# Mutating an antibody Fv against RAD52 motif-containing protein 1

The target is RAD52 motif-containing protein 1 from Percomorphaceae, possibly a single domain of it.

Target sequence: MEAEVVDFRVPVESNKTVLVWDIPPTHGEAHIHAQLHAVFSSFGPVYLLKVSPNAPLHPPGFYALIKFFSAAHAAAAQRITDGRPLLDDSPLKTQ

Starting Fv, numbered sequentially along each chain: VH: EVQLVESGGGLVQPGGSLRLSCAASGFDLSYYRIHWVRQAPGKGLEWVASINSSRGTTYYADSVKGRFTISADTSKNTAYLQMNSLRAEDTAVYYCARGSLGFGFAAAYWGQGTLVTVSS VL: DIQMTQSPSSLSASVGDRVTITCRASQSIDIFLAWYQQKPGKAPKLLIYSASKLQSGVPSRFSGSRSGTDFTLTISSLQPEDFATYYCQQAFDYLLTFGQGTKVEIK

The predicted pose of the binder on its target:
Amino acid sequence: MEAEVVDFRVPVESNKTVLVWDIPPTHGEAHIHAQLHAVFSSFGPVYLLKVSPNAPLHPPGFYALIKFFSAAHAAAAQRITDGRPLLDDSPLKTQ
Amino acid sequence: EVQLVESGGGLVQPGGSLRLSCAASGFDLSYYRIHWVRQAPGKGLEWVASINSSRGTTYYADSVKGRFTISADTSKNTAYLQMNSLRAEDTAVYYCARGSLGFGFAAAYWGQGTLVTVSS
Amino acid sequence: DIQMTQSPSSLSASVGDRVTITCRASQSIDIFLAWYQQKPGKAPKLLIYSASKLQSGVPSRFSGSRSGTDFTLTISSLQPEDFATYYCQQAFDYLLTFGQGTKVEIK
């Protein structure tokens, strides 16, 4: 369901998407979603923001996909947020 | 509605102690960082301490390190500032403010402050 | 430690004037700078975050900009309610370092 929605509804251009990974499991998925939206919406309008738990055989935690309407906004967001402790004391990991 | 209410200020002698409270409503304190910021009469804003209660991490300004302790009781949705060995230069209005758990964000929500006067 | 150098320390202006306040960081802080307004006896009010983003409910006559480590708050047409003290604050690390403040007074 969620994978189908992401694949089907997300625009083809990957340069509008920022991946956030290695999000610690300090808080629940809904809180992580709200905080990521606050962070990334400061760079421009957000089309899609999806938080997913890591696979069961991986360390507990989350990853997220953020899709912007603008490739320029996505590029700025990725550059500025990478390595920054914007959700928690740990550095944010973006690509 | 997000609100922060400070209490516990008053007059205290040098070397004394005082505990400030920051009662939070409209949000769960464990999802945000709480800051204490003070302002001496006629002076600017000075950051004092911060707490991330979900990780148990605390940070202090050098001017208060070793004398002040920030803590939180998430069951009461309240943050505290224990102030020991008070000095005249600690005289200020003390504000609590809500930040996000991460660094890099401004504080949009502030209390109205509580006055601490350290005088003989 | 990151130091924030704010200027001027005070200014006098008339209603309708364009007012500019500057803040310089001692090292790179990217976009992680905020501007606050404070009136006597009141808590600070957030105006601008992330160098240039307007906080909800803040009038559009306020704007922020960045050039390297230099940050500017601009009030395009000063109003009577804008007479206050303004502070910049770096939000780059765990220290909330404030500038010394700029008092905007009626001329």

Every structure and binding outcome here is computed, and none has been measured.

## The VH loops and the VL edge

The first step puts tryptophan in place of Leu101 and leucine in place of Phe103, both in VH CDR3. Predicted binding is far weaker. Leu101 originally packs against target His27, while Phe103 touches target Pro85 and shares a backbone hydrogen bond with it. The variant has no reliable docked structure, so neither mutation can be singled out.

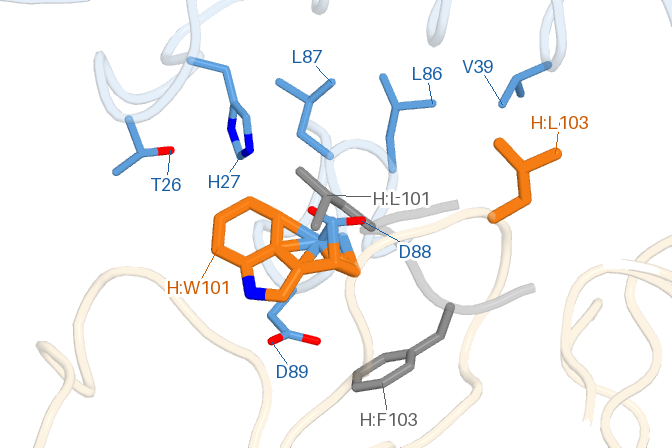
VH Trp101 and Leu103 near target His27, Val39 and Leu86 to Asp89, with old side chains gray, new ones orange and target residues blue. Each close-up shows one of several predicted models, with close polar atoms joined by dashes; the discussion ignores those that don't recur across predictions.

Next come glycine in place of VH Tyr31 (CDR1) and tyrosine in place of VH Phe105 (CDR3). The pair comes out far behind in the prediction, with no convincing binding mode. Tyr31 lies against target His27 and His31, whereas Phe105 has no steady contact. Glycine plausibly strips away that packing and loosens the loop.

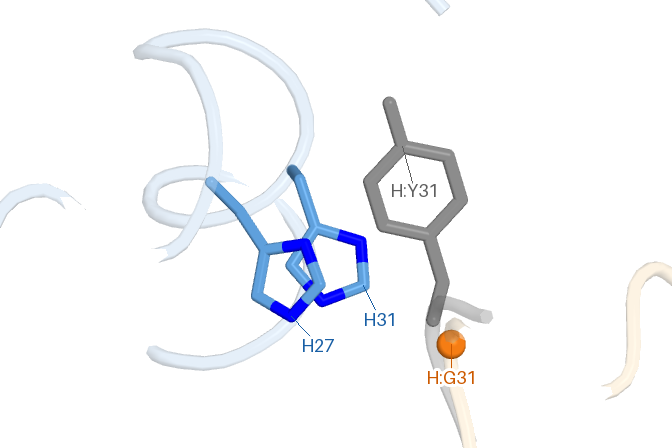
Glycine in place of VH Tyr31, beside target His27 and His31.

Tryptophan in place of VH Phe105, with glutamate in place of VL Asp30 (CDR1), is predicted to boost binding. Neither old residue holds a steady contact. Glu30, one methylene longer, forms a salt bridge with target Arg79 and packs against Ile80, while Trp105 grazes target Pro85 and Asp89. VH Asn52 and Tyr59 also gain hydrogen bonds to Asp89. Extra reach may help at both sites, and this becomes the running best.

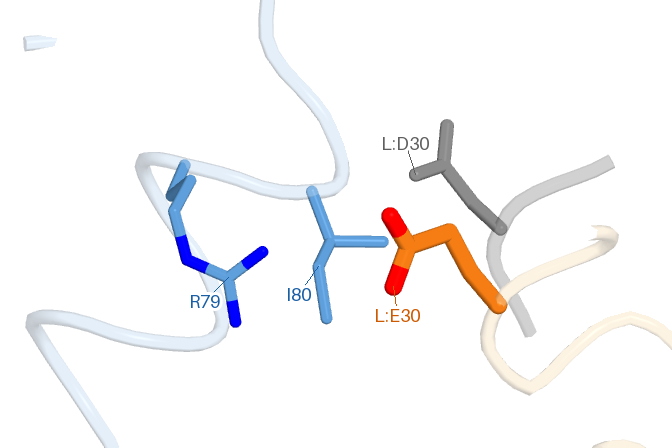
Glutamate in place of VL Asp30, beside target Arg79 and Ile80.

With tyrosine in place of both VH Thr57 (CDR2) and VH Gly102 (CDR3), predicted affinity decreases sharply. Thr57 hydrogen-bonds to target Asp89, and Gly102 sits just off target Gln35, Val39 and Leu86. There may be no room for a ring, though the variant docks too uncertainly to show a clash.

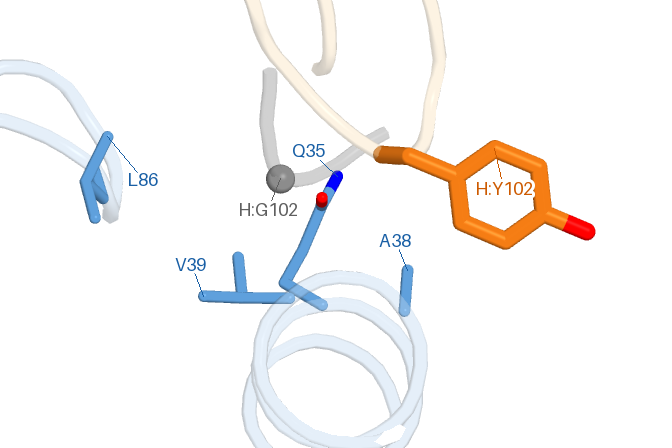
Tyrosine in place of VH Gly102, near target Gln35, Ala38, Val39 and Leu86.

In VH CDR1, isoleucine in place of Leu29 and leucine in place of Tyr31 come out ahead in the prediction. Position 29 makes no steady contact either way. Leu31 keeps the packing on target His27 and His31 and restores a backbone hydrogen bond to His31, so a smaller hydrophobic side chain seems sufficient. Both mutations are kept, although VL Lys53 loses a hydrogen bond to the backbone of target Ser41.

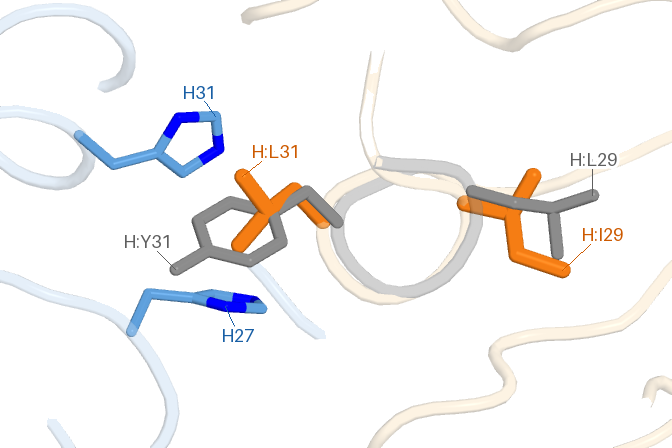
VH Leu31 and Ile29 with target His27 and His31.

Isoleucine in place of VL Lys53 (CDR2), plus tyrosine in place of VL Phe92 (CDR3), is predicted to be strongly deleterious. Lys53 rests on target Ser42, and Phe92 packs on target Arg84 and hydrogen-bonds to it through the backbone. No dependable complex emerges, and those contacts do not explain so large a drop.

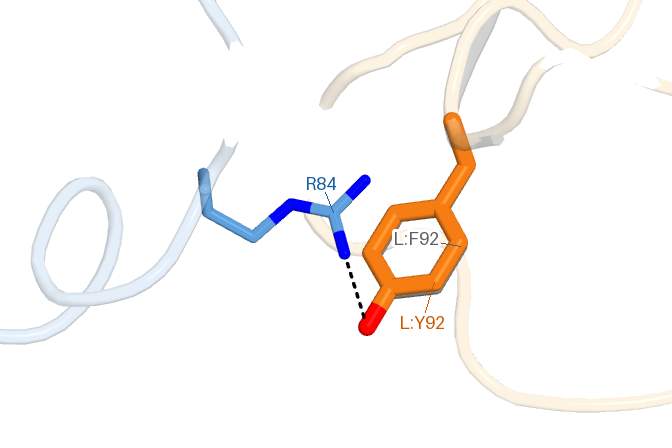
Tyrosine in place of VL Phe92, beside target Arg84.

## Around the target's Pro85 to Asp89 loop

The next step has serine in place of VH Asn52 (CDR2) and phenylalanine in place of VH Trp105. Predicted binding is much weaker. Serine keeps the hydrogen bond to target Asp89 but loses asparagine's packing there, and Phe105 gives up tryptophan's light touch on Pro85 and Asp89. Shrinking both may leave this loop poorly supported, even with VH Arg33 now touching Asp88.

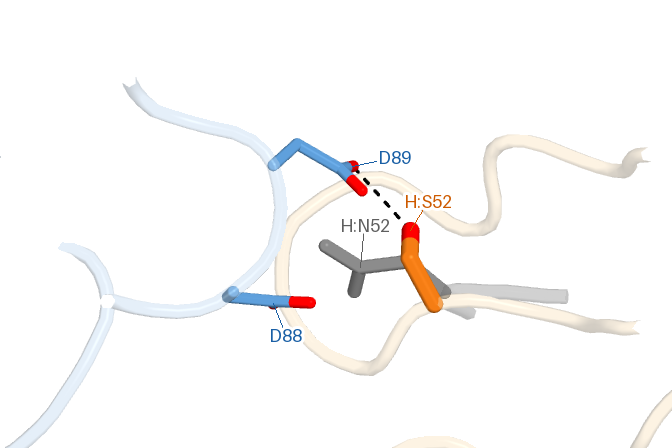
Serine in place of VH Asn52, near target Asp88 and Asp89.

Proline in place of VH Leu101 and leucine in place of VL Gln55 (CDR2) are predicted to diminish binding. Leu101 by now lies on target Ala34 and Gln35, and proline trades Ala34 for Leu87. VL position 55 has no steady contact before or after. VH Gly102 and Trp105 gain hydrogen bonds while VH Leu31 and Arg33 lose some, suggesting that proline's constrained backbone shifts the fit.

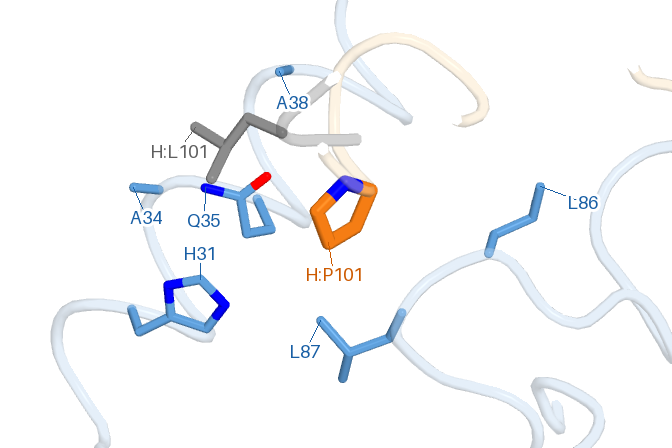
Proline in place of VH Leu101, near target Ala34, Gln35 and Leu87.

With asparagine in place of VH Arg33 (CDR1) and arginine in place of VH Thr57, predicted affinity drops steeply. Arg33 forms a salt bridge with target Asp89 and a hydrogen bond to the Pro85 backbone, while Thr57 now only brushes Asp89. The variant finds no credible pose, so a positive charge at position 57 apparently cannot stand in for Arg33.

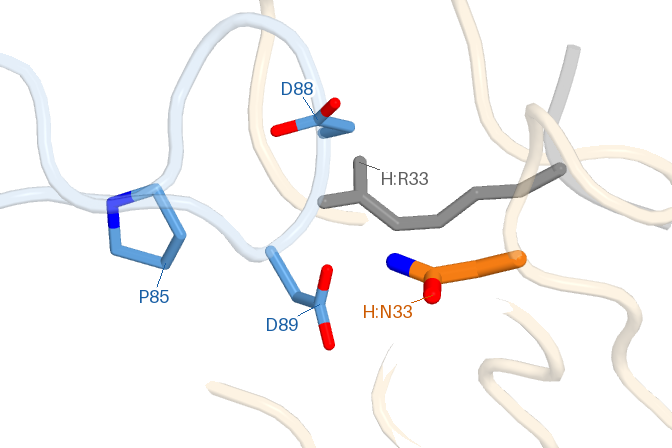
Asparagine in place of VH Arg33, near target Pro85, Asp88 and Asp89.

Threonine in place of VH Arg33, together with arginine in place of VL Glu30, comes out far behind in the prediction. The mutations remove the charged partners of target Asp89 and Arg79, and put a positive residue beside Arg79. Docking is again unreliable. Both Arg33 replacements are short and neutral, which suggests length and charge matter, but neither is tested alone.

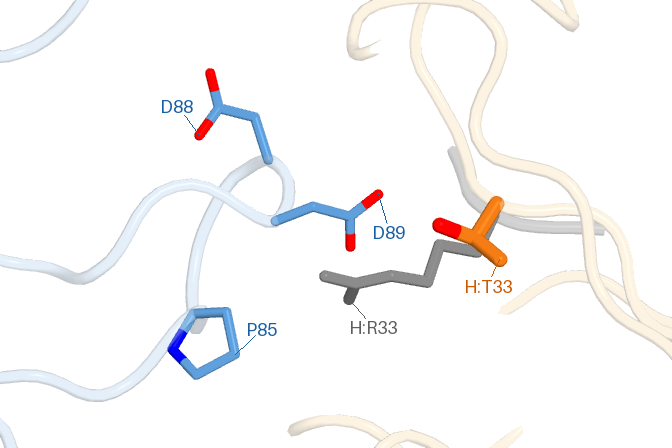
Threonine in place of VH Arg33, laid onto the earlier design's pose near target Pro85, Asp88 and Asp89.

Serine in place of VH Asn52, proline in place of VH Gly104 (CDR3) and tyrosine in place of VL Phe92 are together predicted to be beneficial. Pro104 packs on target Leu86 and Asp88, where glycine has no steady contact, and may also stiffen its loop. Ser52 hydrogen-bonds to Asp88, where asparagine engages Asp89, and Tyr92 preserves the contacts with target Arg84. The Asp88 salt bridge passes from VH Arg55 to Arg33, and both arginines lose a hydrogen bond.

All three join the running best. Ser52 and Tyr92 each appeared in a losing pair, so a combination's result is no verdict on its members.

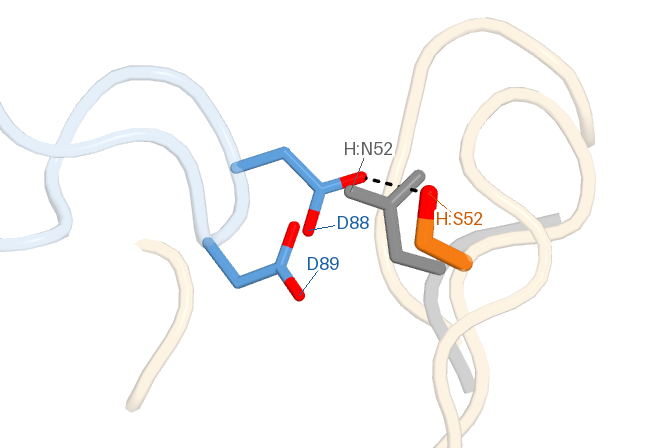
Serine in place of VH Asn52, with target Asp88 and Asp89.

## The rim and the histidine patch

With arginine in place of VH Ser30 (CDR1) and serine in place of VL Asp93 (CDR3), predicted affinity increases. Before and after, these positions only skim target His27 and Arg84, respectively. VH Arg55 regains its salt bridge with target Asp88. Local contacts explain little, though a more positive binder may suit the acidic loop. Both mutations are carried forward.

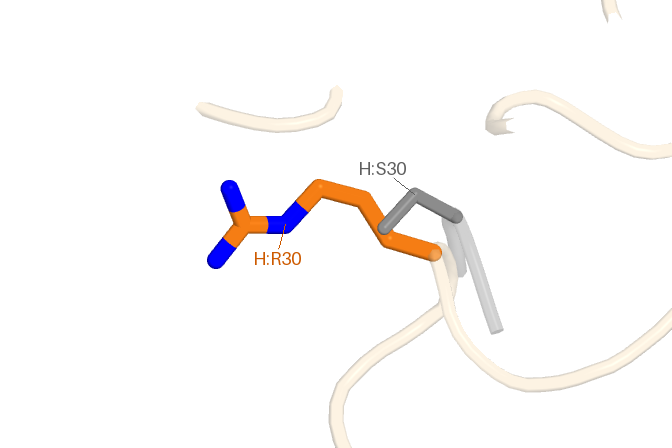
Arginine in place of VH Ser30, with no target residue close enough to draw.

Tyrosine in place of VH Leu31 and phenylalanine in place of VH Trp105 give weaker predicted binding. Tyr31 still covers both target histidines but lacks the backbone hydrogen bond to His31. Trp105 by now packs on target Pro85 and Asp89 and hydrogen-bonds to the Pro85 backbone, whereas phenylalanine, lacking the indole NH, keeps only the Pro85 packing. Both salt bridges to Asp88 disappear, as does the hydrogen bond from VH Ser54 to His27.

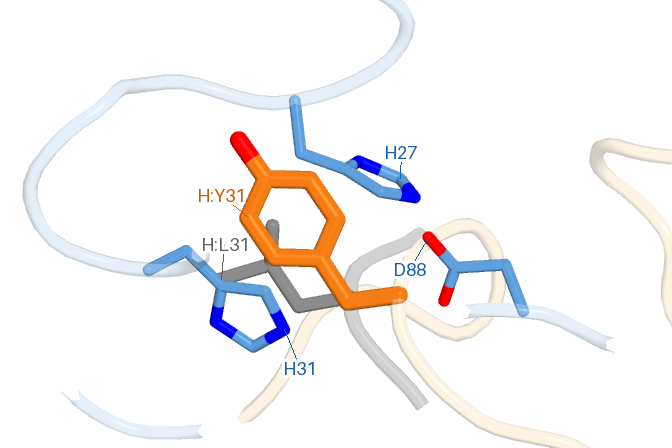
Tyrosine in place of VH Leu31, with target His27, His31 and Asp88.

Phenylalanine in place of VH Tyr32 (CDR1), paired with isoleucine in place of VL Lys53, is predicted to be neutral. The new residues pack on target His31 and Ser42, respectively, just as the old ones do, so the hydroxyl and the charge look dispensable here. VL Tyr94 gains contact with target Pro85, and VH Arg55 loses its Asp88 salt bridge. The running best is unchanged.

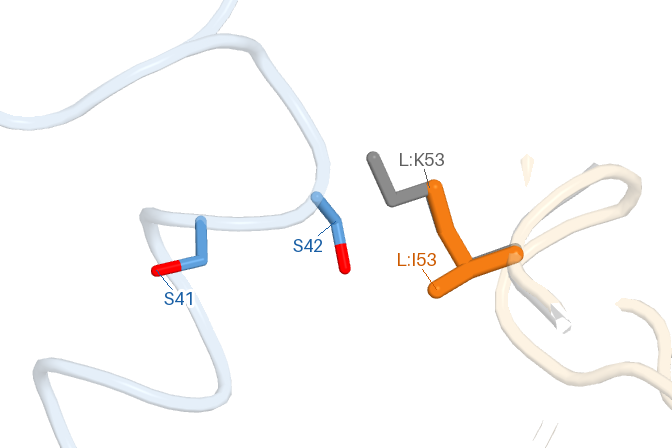
Isoleucine in place of VL Lys53, beside target Ser41 and Ser42.

## VH CDR3 and the Arg79 to Leu86 surface

Proline in place of VH Leu101, methionine in place of VH Phe103 and tyrosine in place of VL Glu30 are predicted to diminish binding greatly. Pro101 retains contact with target Ala34 and Gln35, but flexible Met103 loses the ring's packing on Ala38 and Val39. Tyr30 still touches target Ile80 but cannot form the Arg79 salt bridge. VH contacts with both target histidines also thin out, so the cost may be shared.

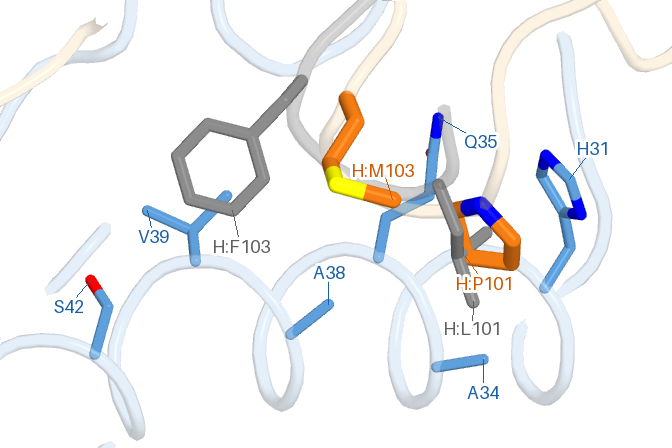
VH Pro101 and Met103 near target Ala34, Gln35, Ala38 and Val39.

For isoleucine in place of VL Phe32 (CDR1) and lysine in place of VL Tyr92, predicted binding is far weaker. Phe32 spans target Ile80, Arg84 and Leu86, while isoleucine reaches only Arg84. Lys92 loses tyrosine's packing and backbone hydrogen bond and brings a like charge close to Arg84. Flat rings probably suit this arginine because they can lie along it without repulsion.

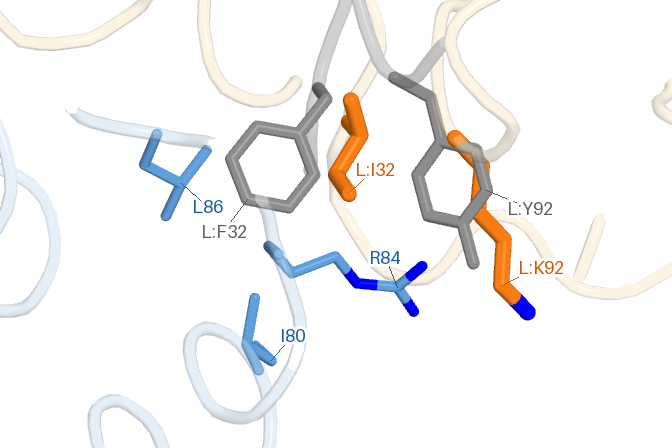
VL Ile32 and Lys92 with target Ile80, Arg84 and Leu86.

Arginine in place of VH Pro104 and leucine in place of VH Trp105 come out well behind in the prediction, by a large margin. The original pair covers target Pro85, Leu86, Asp88 and Asp89. The variant yields no trustworthy complex, perhaps because arginine is too bulky for proline's spot and leucine lacks tryptophan's breadth and hydrogen-bond donor.

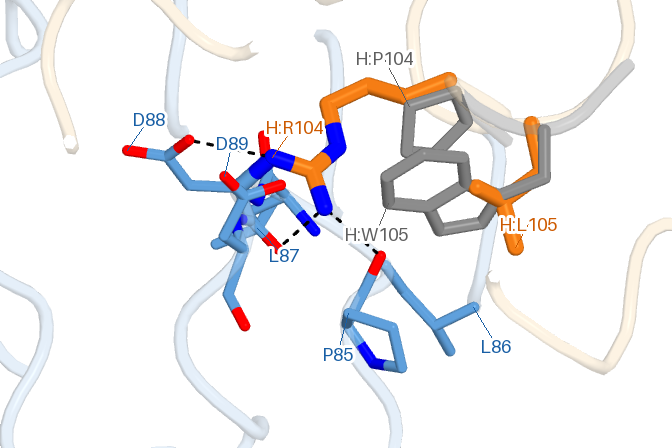
VH Arg104 and Leu105 beside target Pro85 to Asp89.

## What the target wants from a binder

The best design carries VH Ile29, Arg30, Leu31, Ser52, Pro104 and Trp105, plus VL Glu30, Tyr92 and Ser93. Its modelled interface is confident, and its predicted binding is far stronger than the starting Fv's.

Final sequence: VH: EVQLVESGGGLVQPGGSLRLSCAASGFDIRLYRIHWVRQAPGKGLEWVASISSSRGTTYYADSVKGRFTISADTSKNTAYLQMNSLRAEDTAVYYCARGSLGFPWAAAYWGQGTLVTVSS VL: DIQMTQSPSSLSASVGDRVTITCRASQSIEIFLAWYQQKPGKAPKLLIYSASKLQSGVPSRFSGSRSGTDFTLTISSLQPEDFATYYCQQAYSYLLTFGQGTKVEIK

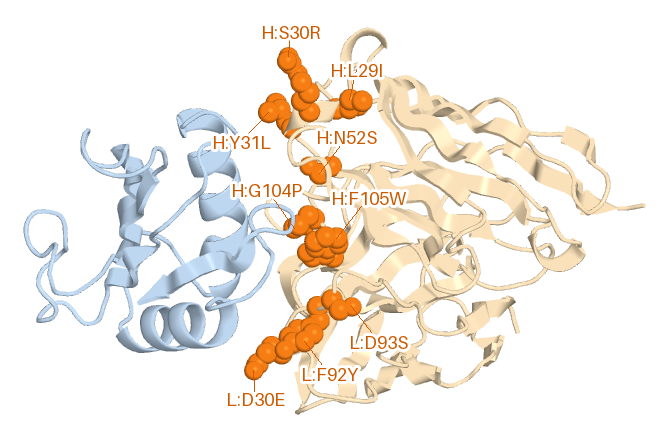
The final complex, with the target pale blue, the binder pale orange and side chains that differ from the start as orange spheres.

The predictions favor surrounding target Asp88 and Asp89 with positive charges (VH Arg33 and Arg55) and hydroxyl groups (VH Ser52, Thr57 and Tyr59). They also favor compact VH Pro104 and broad, hydrogen-bonding Trp105 against the same loop.

On the target helix, they favor hydrophobic cover: VH Leu31 at His27 and His31, Leu101 at Ala34 and Gln35, and Phe103 at Ala38 and Val39. From VL, they favor glutamate at position 30 to reach target Arg79, and aromatics at 32 and 92 around Arg84. VH 32 and VL 53 appear more forgiving.

The predictions argue against shortening VH Arg33 or Trp105, removing the side chain at VH 31, replacing VH Leu101 or Phe103, adding bulk at VH 57 and 102, and putting positive charge beside target Arg79 or Arg84. Every step combines mutations, so each single-position preference remains an inference.